The target is a CENP-V/GFA domain-containing protein from Streptomycetaceae.

Target sequence: MAESIVVPDLWTGHCQCGDHAYEASGIPNDPHLCSCEHCTRLSGAPAMAWVGFHRDALKWTGPVGEPTYFSTWPTLHRGSCQRCRTQLTSVADGSDMIMVAIFSLSRSAELAPVGHSYREEAAPWMAITLAPDPQRRT

Starting antibody Fv, each chain numbered sequentially: VH: EVQLVQSGAEVKKPGSSVKVSCKASGGSFSNSYISWVRQAPGQGLEWMGAINVMFDLTNYAQKFQGRVTITADESTSTAYMELSSLRSEDTAVYYCARLLRDGPPQPYWGQGTLVTVSS VL: NFMLTQPHSVSESPGKTVTISCTRSSGSISKFNVQWYQQRPGSAPTTVIYEDTKRPSGVPDRFSGSIDSSSNSASLTISGLKTEDEADYYCQSPGSGNFPMIFGGGTKLTVL

The two are predicted to dock like this:
């Protein structure tokens, strides 16, 4: 008799043109917004949305493989499609996690941010209100 | 059902150009990612470049950058590879390889086109 | 980008099993899909394995693919060898920088 075996969800994502596609297996970790100067300058938006997966859980499945990386800090690397410019990943040296841009995921609407990093640096002309955390309401 | 038919063999002089065609059938042509791969006599497979047909986006191997041009014509379901400034070292069989979005991500290969560059 | 290293040749008797290795020089092989191609003399390549382990329709189950993360390698295993399996075999994986097909150097399989 099989005990409560949880089959990890499969999450798929891709850049706008589809050259870079990925699959991430497992439970998405810590969906959040970030308004640090690197996120806002690189995206041109008042915040980026990120979620983490274990590095070993992410596989590049698209026709051209891994995206191109730019280092915003000597140890932090941002992956994007050099053709369509979609922001895809943020990878820190020594971390077991890889962060993916929530809106590169096909199931992005299922991942409500649970926090907002560098909120104090966000543009003062925009108020961002997070939806209540569904898990805390139960 | 998925088939790729390439143009016939060509004999070229050094310094000239060659344009090889690859006509695709089966599935939607616009959903294709088409690579060009060559094989010199007695040698292995070497990727030259590719086109994402839907977005008309091309990628070229650095070795061929500036000499290769890959295009696609959706009205005829045909991809093209043009290689310029030919040298004897470009003598090879040239293959197209197609990936479809609508099926297993296995490449389907054309029959190959022999290009001979002779002095 | 990286290199994929294969043995130049392998040989084995009909009915036996052969394994062809494909070792990646840098970066993790398990992070990308590996394909295997069979090329008989005078013919175009055909896909015998895609996505590391999957067989296209019509490819017999005696062809199998595997990944070994500890040696950073992929393997093609052909059991129950037949004389028609005599061919060149290439592994392939995508690389970084929009480079979809990095090929191994190829392995000539001789069935004695």
């Amino acid at each position: 008799m099989a005990e409560s075996i949880v089959v990890p969800d499969l999450w798929t994502g891709h850049c706008q043109c589809g050259d870079h596609a990925y699959e991430a297996s497992g439970i998405p970790n810590d969906p959040h917004l970030c308004s640090c100067e690197h996120c806002t300058r690189l995206s041109g938006a008042p915040a980026m949305a990120w979620v983490g997966f274990h590095r070993d859980a992410l596989k590049w499945t698209g026709p051209v493989g891994e995206p191109t990386y730019f280092s915003t800090w000597p140890t932090l690397h941002r992956g994007s499609c050099q053709r369509c410019r979609t922001q895809l990943t943020s990878v820190a040296d020594g971390s077991d996690m890889i962060m993916v841009a929530i809106f590169s995921l096909s199931r992005s609407a299922e991942l409500a941010p649970v926090g907002h990093s560098y909120r104090e640096e966000a543009a003062p002309w925009m108020a961002i209100t997070l939806a209540p955390d569904p898990q805390r309401r139960t | 059902e998925v088939q790729l038919v390439q143009s016939g063999a060509e004999v070229k002089k050094p310094g000239s150009s060659v344009k090889v065609s690859c006509k695709a059938s089966g599935g939607s042509f616009s959903n294709s990612y088409i690579s060009w791969v060559r094989q010199a006599p007695g040698q292995g497979l070497e990727w030259m470049g590719a086109i994402n047909v839907m977005f008309d986006l091309t990628n070229y191997a650095q070795k061929f950058q500036g000499r290769v041009t890959i295009t696609a014509d959706e009205s005829t379901s045909t991809a093209y590879m043009e290689l310029s400034s030919l040298r004897s070292e470009d003598t090879a069989v040239y293959y197209c390889a197609r990936l479809l979005r609508d099926g297993p991500p296995q490449p389907y290969w054309g029959q190959g086109t022999l290009v001979t560059v002779s002095s | 980008n990286f290199m994929l290293t294969q043995p130049h040749s392998v040989s084995e008797s009909p009915g036996k099993t052969v394994t062809i290795s494909c070792t990646r020089s840098s970066g993790s092989i398990s992070k990308f899909n590996v394909q295997w191609y069979q090329q008989r003399p005078g013919s175009a390549p055909t896909t015998v394995i895609y996505e590391d382990t999957k067989r296209p329709s019509g490819v017999p189950d005696r062809f199998s693919g595997s990944i070994d993360s500890s040696s950073n390698s992929a393997s093609l295993t052909i059991s129950g060898l037949k004389t028609e399996d005599e061919a060149d075999y290439y592994c392939q994986s995508p690389g970084s920088g929009n480079f979809p097909m990095i090929f191994g150097g190829g392995t000539k399989l001789t069935v004695l």

Every structure and outcome here is a computed prediction, untested by experiment.

## L:Ser96His+L:Pro100Met

Our first candidate makes two replacements in CDR-L3 (L: and H: mark the light and heavy chains; target residues have no prefix). L:Ser96 has no steady target contact, while L:Pro100 rests against Val64. Relative to the starting design, our incumbent, would you expect L:Ser96His+L:Pro100Met to raise or lower binding?

Lower it, most likely, and by a lot. No reliable complex emerges, and we cannot divide the blame between simultaneous replacements. Neither is kept.

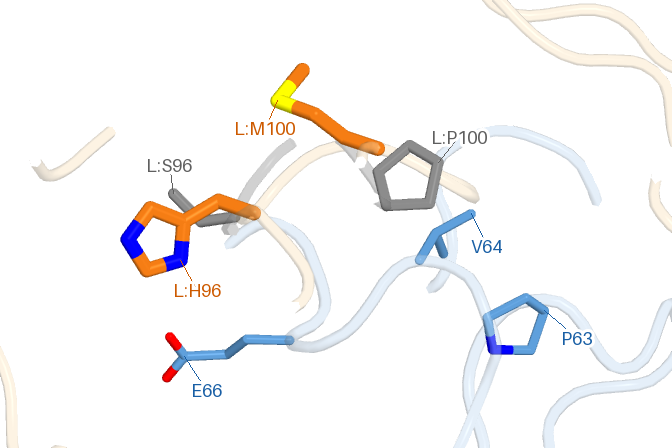
L:Ser96His+L:Pro100Met is overlaid on the incumbent's pose, with old side chains gray, new ones orange, and target Pro63, Val64 and Glu66 blue. Each close-up shows one of several predicted models, with close polar atoms joined by dashes; a bond that most other predictions lack is treated as absent in the text.

## H:Arg101His

H:Arg101, in CDR-H3, has no consistent partner on the target. Up, down, or flat: where does predicted binding go after H:Arg101His?

Down, so arginine stays. The candidate's placement is uncertain. Histidine is shorter and usually neutral, but the incumbent's contacts do not explain the loss.

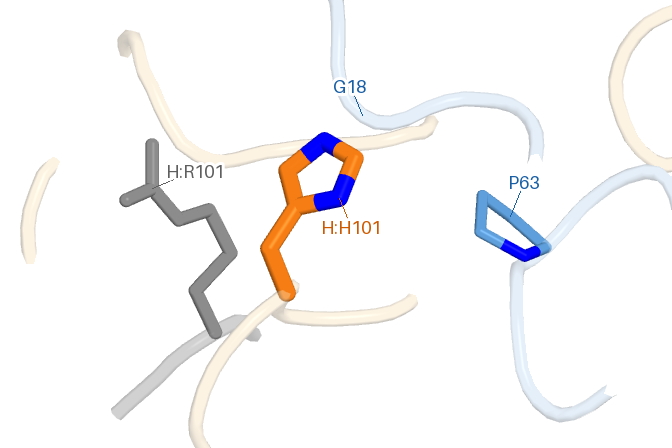
H:Arg101His is overlaid on the incumbent's pose beside target Gly18 and Pro63.

## L:Lys31Asn

In CDR-L1, L:Lys31 hydrogen-bonds to the backbone of Arg55 and makes a backbone-to-backbone bond with Trp60. Could you say how L:Lys31Asn fares against the incumbent?

It is predicted to fare far worse and is dropped, leaving no trustworthy contacts to inspect. Lysine's reach may matter in this particular design, where it bonds to Arg55.

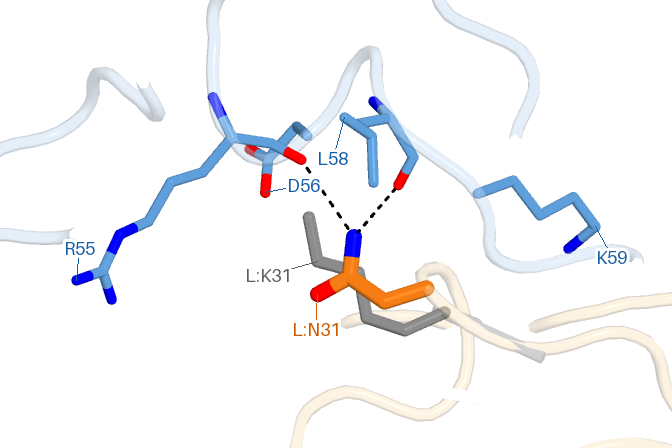
L:Lys31Asn is shown with target Arg55, Asp56, Leu58 and Lys59.

## H:Leu99Phe

H:Leu99, in CDR-H3, lies against Pro63 in a target loop. Can you tell me whether H:Leu99Phe weakens or strengthens the binder's grip?

It greatly weakens the predicted grip, and the incumbent stands. No convincing arrangement is found. Both side chains are hydrophobic, but the larger, flat ring may fit poorly among the present neighbours.

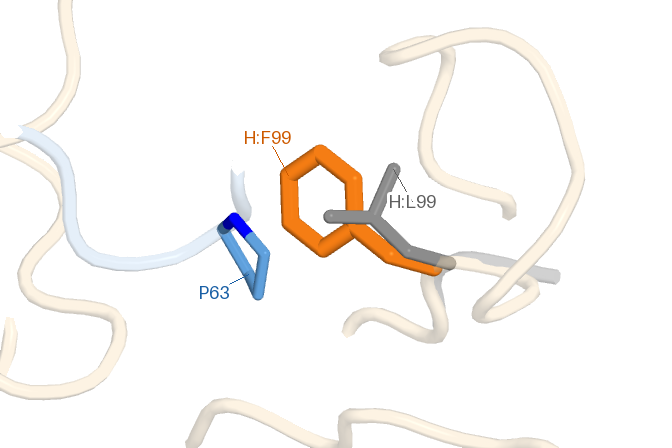
H:Leu99Phe is superimposed on the incumbent's pose beside target Pro63.

## H:Tyr33Met

H:Tyr33 meets the same Pro63 from CDR-H1. Compared with the incumbent, should H:Tyr33Met raise or lower binding?

Lower it, the prediction says, so tyrosine remains. Where methionine would sit is unclear. Aromatic faces pair well with proline rings, and a flexible chain probably makes a poorer partner.

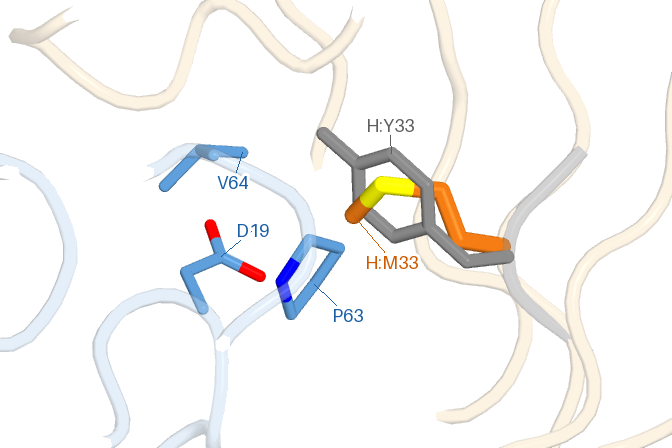
H:Tyr33Met is overlaid on the incumbent's pose with target Asp19, Pro63 and Val64.

## H:Phe55Ser

In CDR-H2, H:Phe55 leans on Cys17, part of another target loop. After H:Phe55Ser, is computed binding up, down, or flat?

Down sharply, and the candidate is set aside with its binding mode unresolved. Small, polar serine presumably cannot supply the nonpolar cover that phenylalanine gives the cysteine.

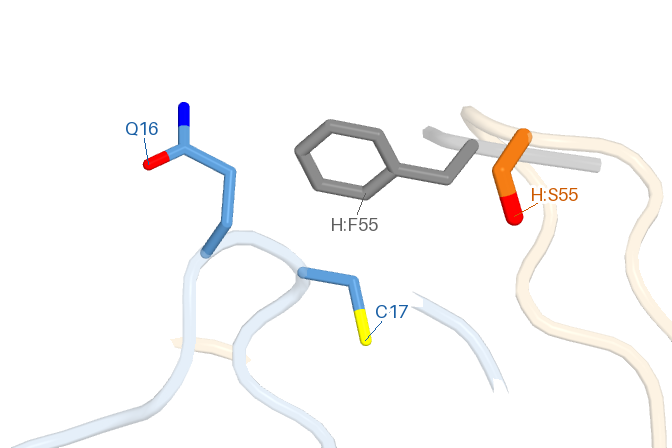
H:Phe55Ser is superimposed on the incumbent's pose near target Gln16 and Cys17.

## L:Ser96Asn

Return to L:Ser96, the CDR-L3 residue without a lasting target contact. How would you say L:Ser96Asn fares beside the incumbent?

Far worse, by prediction, so we keep serine. There is no dependable complex, and no lost contact explains the result. Perhaps the loop needs a small residue here, which would also fit the earlier histidine candidate.

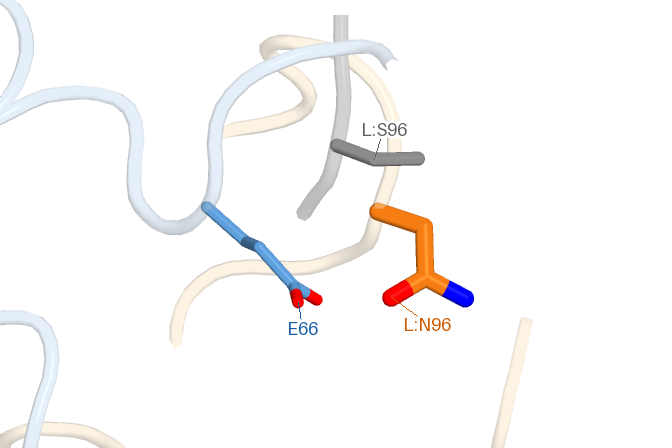
L:Ser96Asn is shown with target Glu66.

## L:Phe32Tyr

L:Phe32, in CDR-L1, nestles against Trp60, Gly65 and Glu66. Does L:Phe32Tyr, which adds a hydroxyl, weaken or strengthen the hold on the target?

It weakens the modelled hold severely and is discarded. The tyrosine cannot be placed with confidence. A hydroxyl needs room and, if buried, a hydrogen-bond partner, and this site may lack one or both.

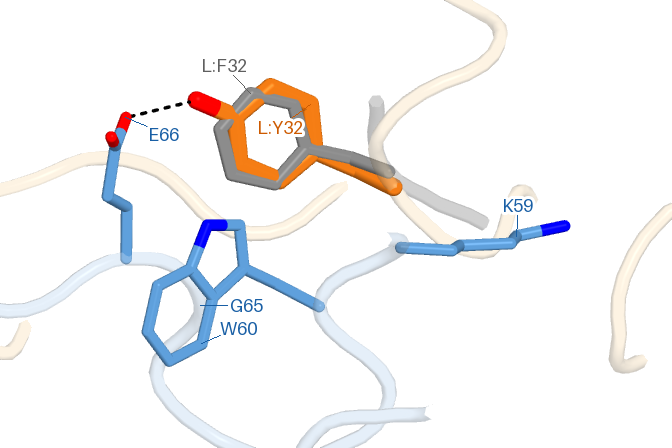
L:Phe32Tyr appears among target Lys59, Trp60, Gly65 and Glu66.

## L:Pro100Asn

Now take L:Pro100, which touches Val64 from CDR-L3, on its own. Would L:Pro100Asn be expected to raise or lower binding relative to the incumbent?

Lower it considerably, most likely, so proline stays. No clear docking emerges. Proline offers a nonpolar ring and restrains the backbone. Since the earlier methionine candidate also suffers, albeit with a second replacement, that restraint may matter.

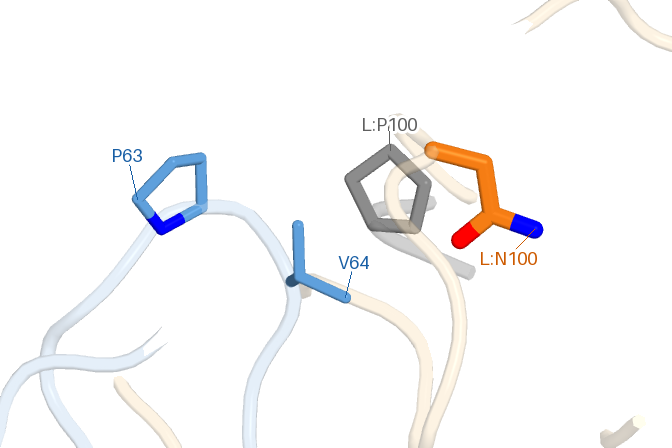
L:Pro100Asn is shown beside target Pro63 and Val64.

## L:Asn98Met

In the same loop, L:Asn98 hydrogen-bonds to His20 and rests on Val64. Up, down, or flat: predicted binding after L:Asn98Met?

Down, a long way, and the incumbent holds. The new contacts are uncertain, but methionine lacks asparagine's amide, so losing the bond to His20 is a plausible cause.

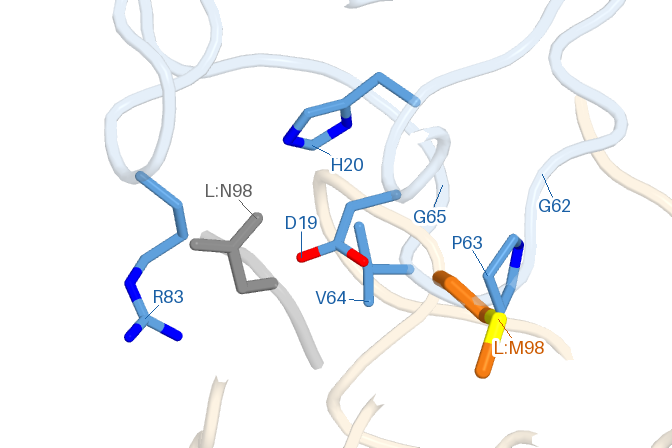
L:Asn98Met is overlaid on the incumbent's pose amid target residues including Asp19, His20, Val64 and Arg83.

## H:Leu99Phe+H:Pro107Trp

Back in CDR-H3, H:Leu99 touches Pro63, while H:Pro107 has no steady partner on the target. Could you describe how H:Leu99Phe+H:Pro107Trp fares against the incumbent?

It is predicted to fare far better and becomes the incumbent. H:Phe99 lies against Gly62 and Pro63, and H:Trp107 also meets Pro63. The rings probably form an aromatic cradle for the proline, with glycine allowing a close approach.

Recall that H:Leu99Phe alone does badly, so adding tryptophan reverses that result. Whether tryptophan needs the phenylalanine is unknown, because it is not tried alone.

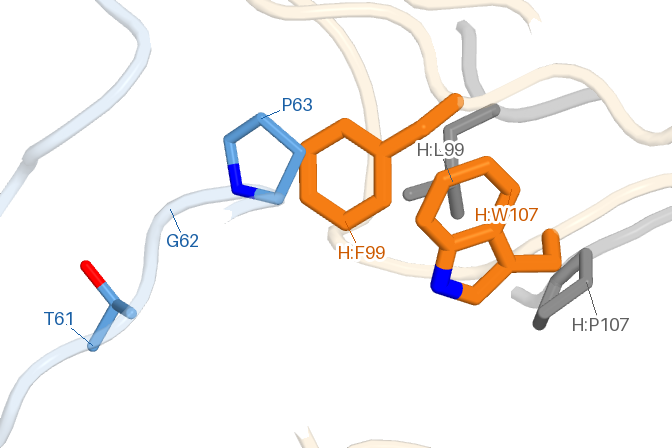
H:Leu99Phe+H:Pro107Trp is shown with target Thr61, Gly62 and Pro63.

## L:Lys31Asn, revisited

In the new incumbent, L:Lys31 of CDR-L1 makes only its backbone bond with Trp60. Can you tell me whether L:Lys31Asn weakens or strengthens the grip here?

Neither: the predicted grip is essentially unchanged, and lysine is retained. L:Asn31 keeps the Trp60 bond and adds bonds to the backbones of Arg55 and Leu58. Nearby, L:Phe32 gains a backbone hydrogen bond to Lys59 but loses touch with Gly65, and L:Asn33 loses its bond to Lys59.

Gains and losses appear to cancel. The replacement may cost less than before because lysine now has no Arg55 bond to give up, or because the aromatic cradle steadies the complex.

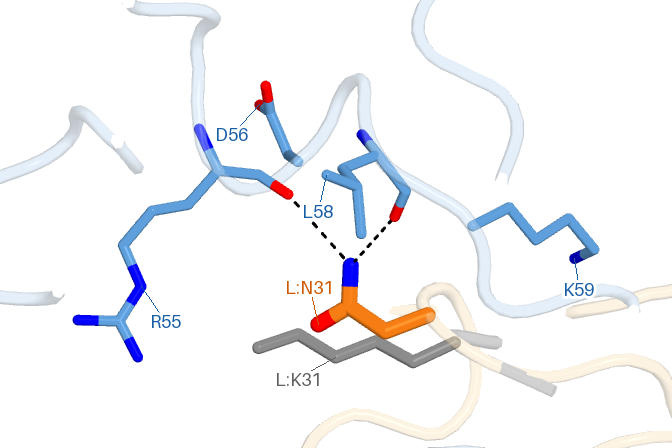
L:Lys31Asn appears beside target Arg55, Asp56, Leu58 and Lys59.

## H:Pro105Arg

H:Pro105, in CDR-H3, only grazes Thr61. Relative to the incumbent, would you expect H:Pro105Arg to raise or lower binding?

Raise it, most likely, and this candidate becomes the incumbent. H:Arg105 lies against Thr61 and Glu23, forming a salt bridge with that glutamate on a target strand. A close approach between the like charges of L:Glu51 and Glu23 also disappears. Both the new attraction and the eased repulsion probably help.

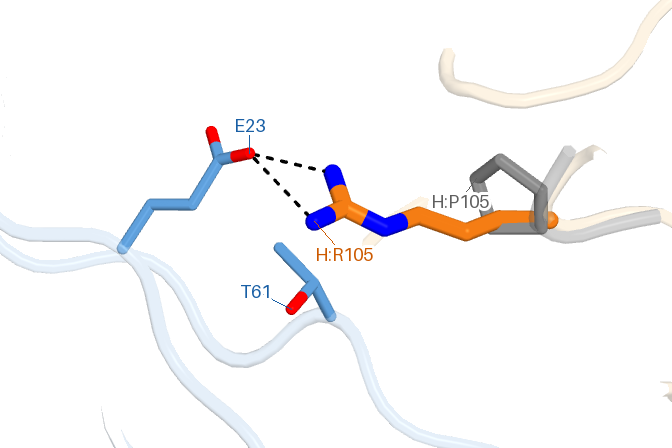
H:Pro105Arg is shown with target Glu23 and Thr61.

## H:Asn52His+L:Asp52Gly

H:Asn52, in CDR-H2, hydrogen-bonds to Asp19 and the backbone of Cys17. L:Asp52, in CDR-L2, forms a salt bridge with Lys59. Is computed binding up, down, or flat after H:Asn52His+L:Asp52Gly?

Down steeply, and neither replacement is kept. No credible complex results. Glycine cannot make the salt bridge, and histidine may not match asparagine's bonding geometry, but we cannot separate their effects.

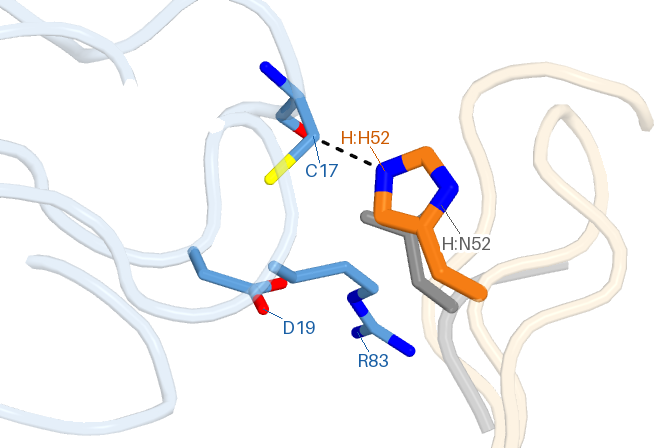
H:Asn52His is shown with target Cys17, Asp19 and Arg83.

## What does this target want?

The best design carries H:Leu99Phe+H:Pro105Arg+H:Pro107Trp. It is predicted to bind far better than the start, through a confidently modelled interface.

Final sequence: VH: EVQLVQSGAEVKKPGSSVKVSCKASGGSFSNSYISWVRQAPGQGLEWMGAINVMFDLTNYAQKFQGRVTITADESTSTAYMELSSLRSEDTAVYYCARFLRDGPRQWYWGQGTLVTVSS VL: NFMLTQPHSVSESPGKTVTISCTRSSGSISKFNVQWYQQRPGSAPTTVIYEDTKRPSGVPDRFSGSIDSSSNSASLTISGLKTEDEADYYCQSPGSGNFPMIFGGGTKLTVL

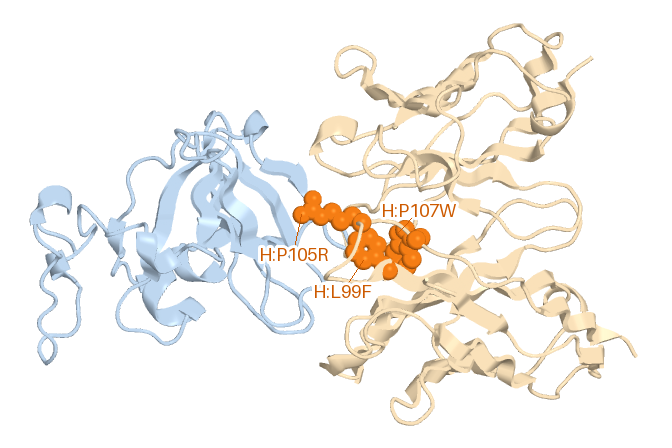
The whole final complex shows the target in pale blue and the binder in pale orange, with side chains changed from the start as orange spheres.

The predictions favor aromatic faces around Pro63, supplied by H:Tyr33, H:Phe99 and H:Trp107. They also favor nonpolar cover nearby: H:Phe55 and H:Leu57 on Cys17, L:Phe32 on Trp60, and L:Pro94 and L:Pro100 on Val64.

Around this packing, the favored design pairs opposite charges, H:Arg105 with Glu23 and L:Asp52 with Lys59. Compact amides provide hydrogen bonds, from H:Asn52 to Cys17 and Asp19, and from L:Asn98 to His20. H:Arg101, initially without a steady partner, now bonds to the Cys17 backbone and touches Gly18.

The predictions discourage removing the rings at H:Tyr33, H:Phe55 or L:Pro100, adding a hydroxyl to L:Phe32, giving up the amide of L:Asn98, or enlarging L:Ser96. Those warnings come from the starting design, however, and as H:Leu99Phe and L:Lys31Asn show, a replacement's predicted effect can depend on what else the binder carries.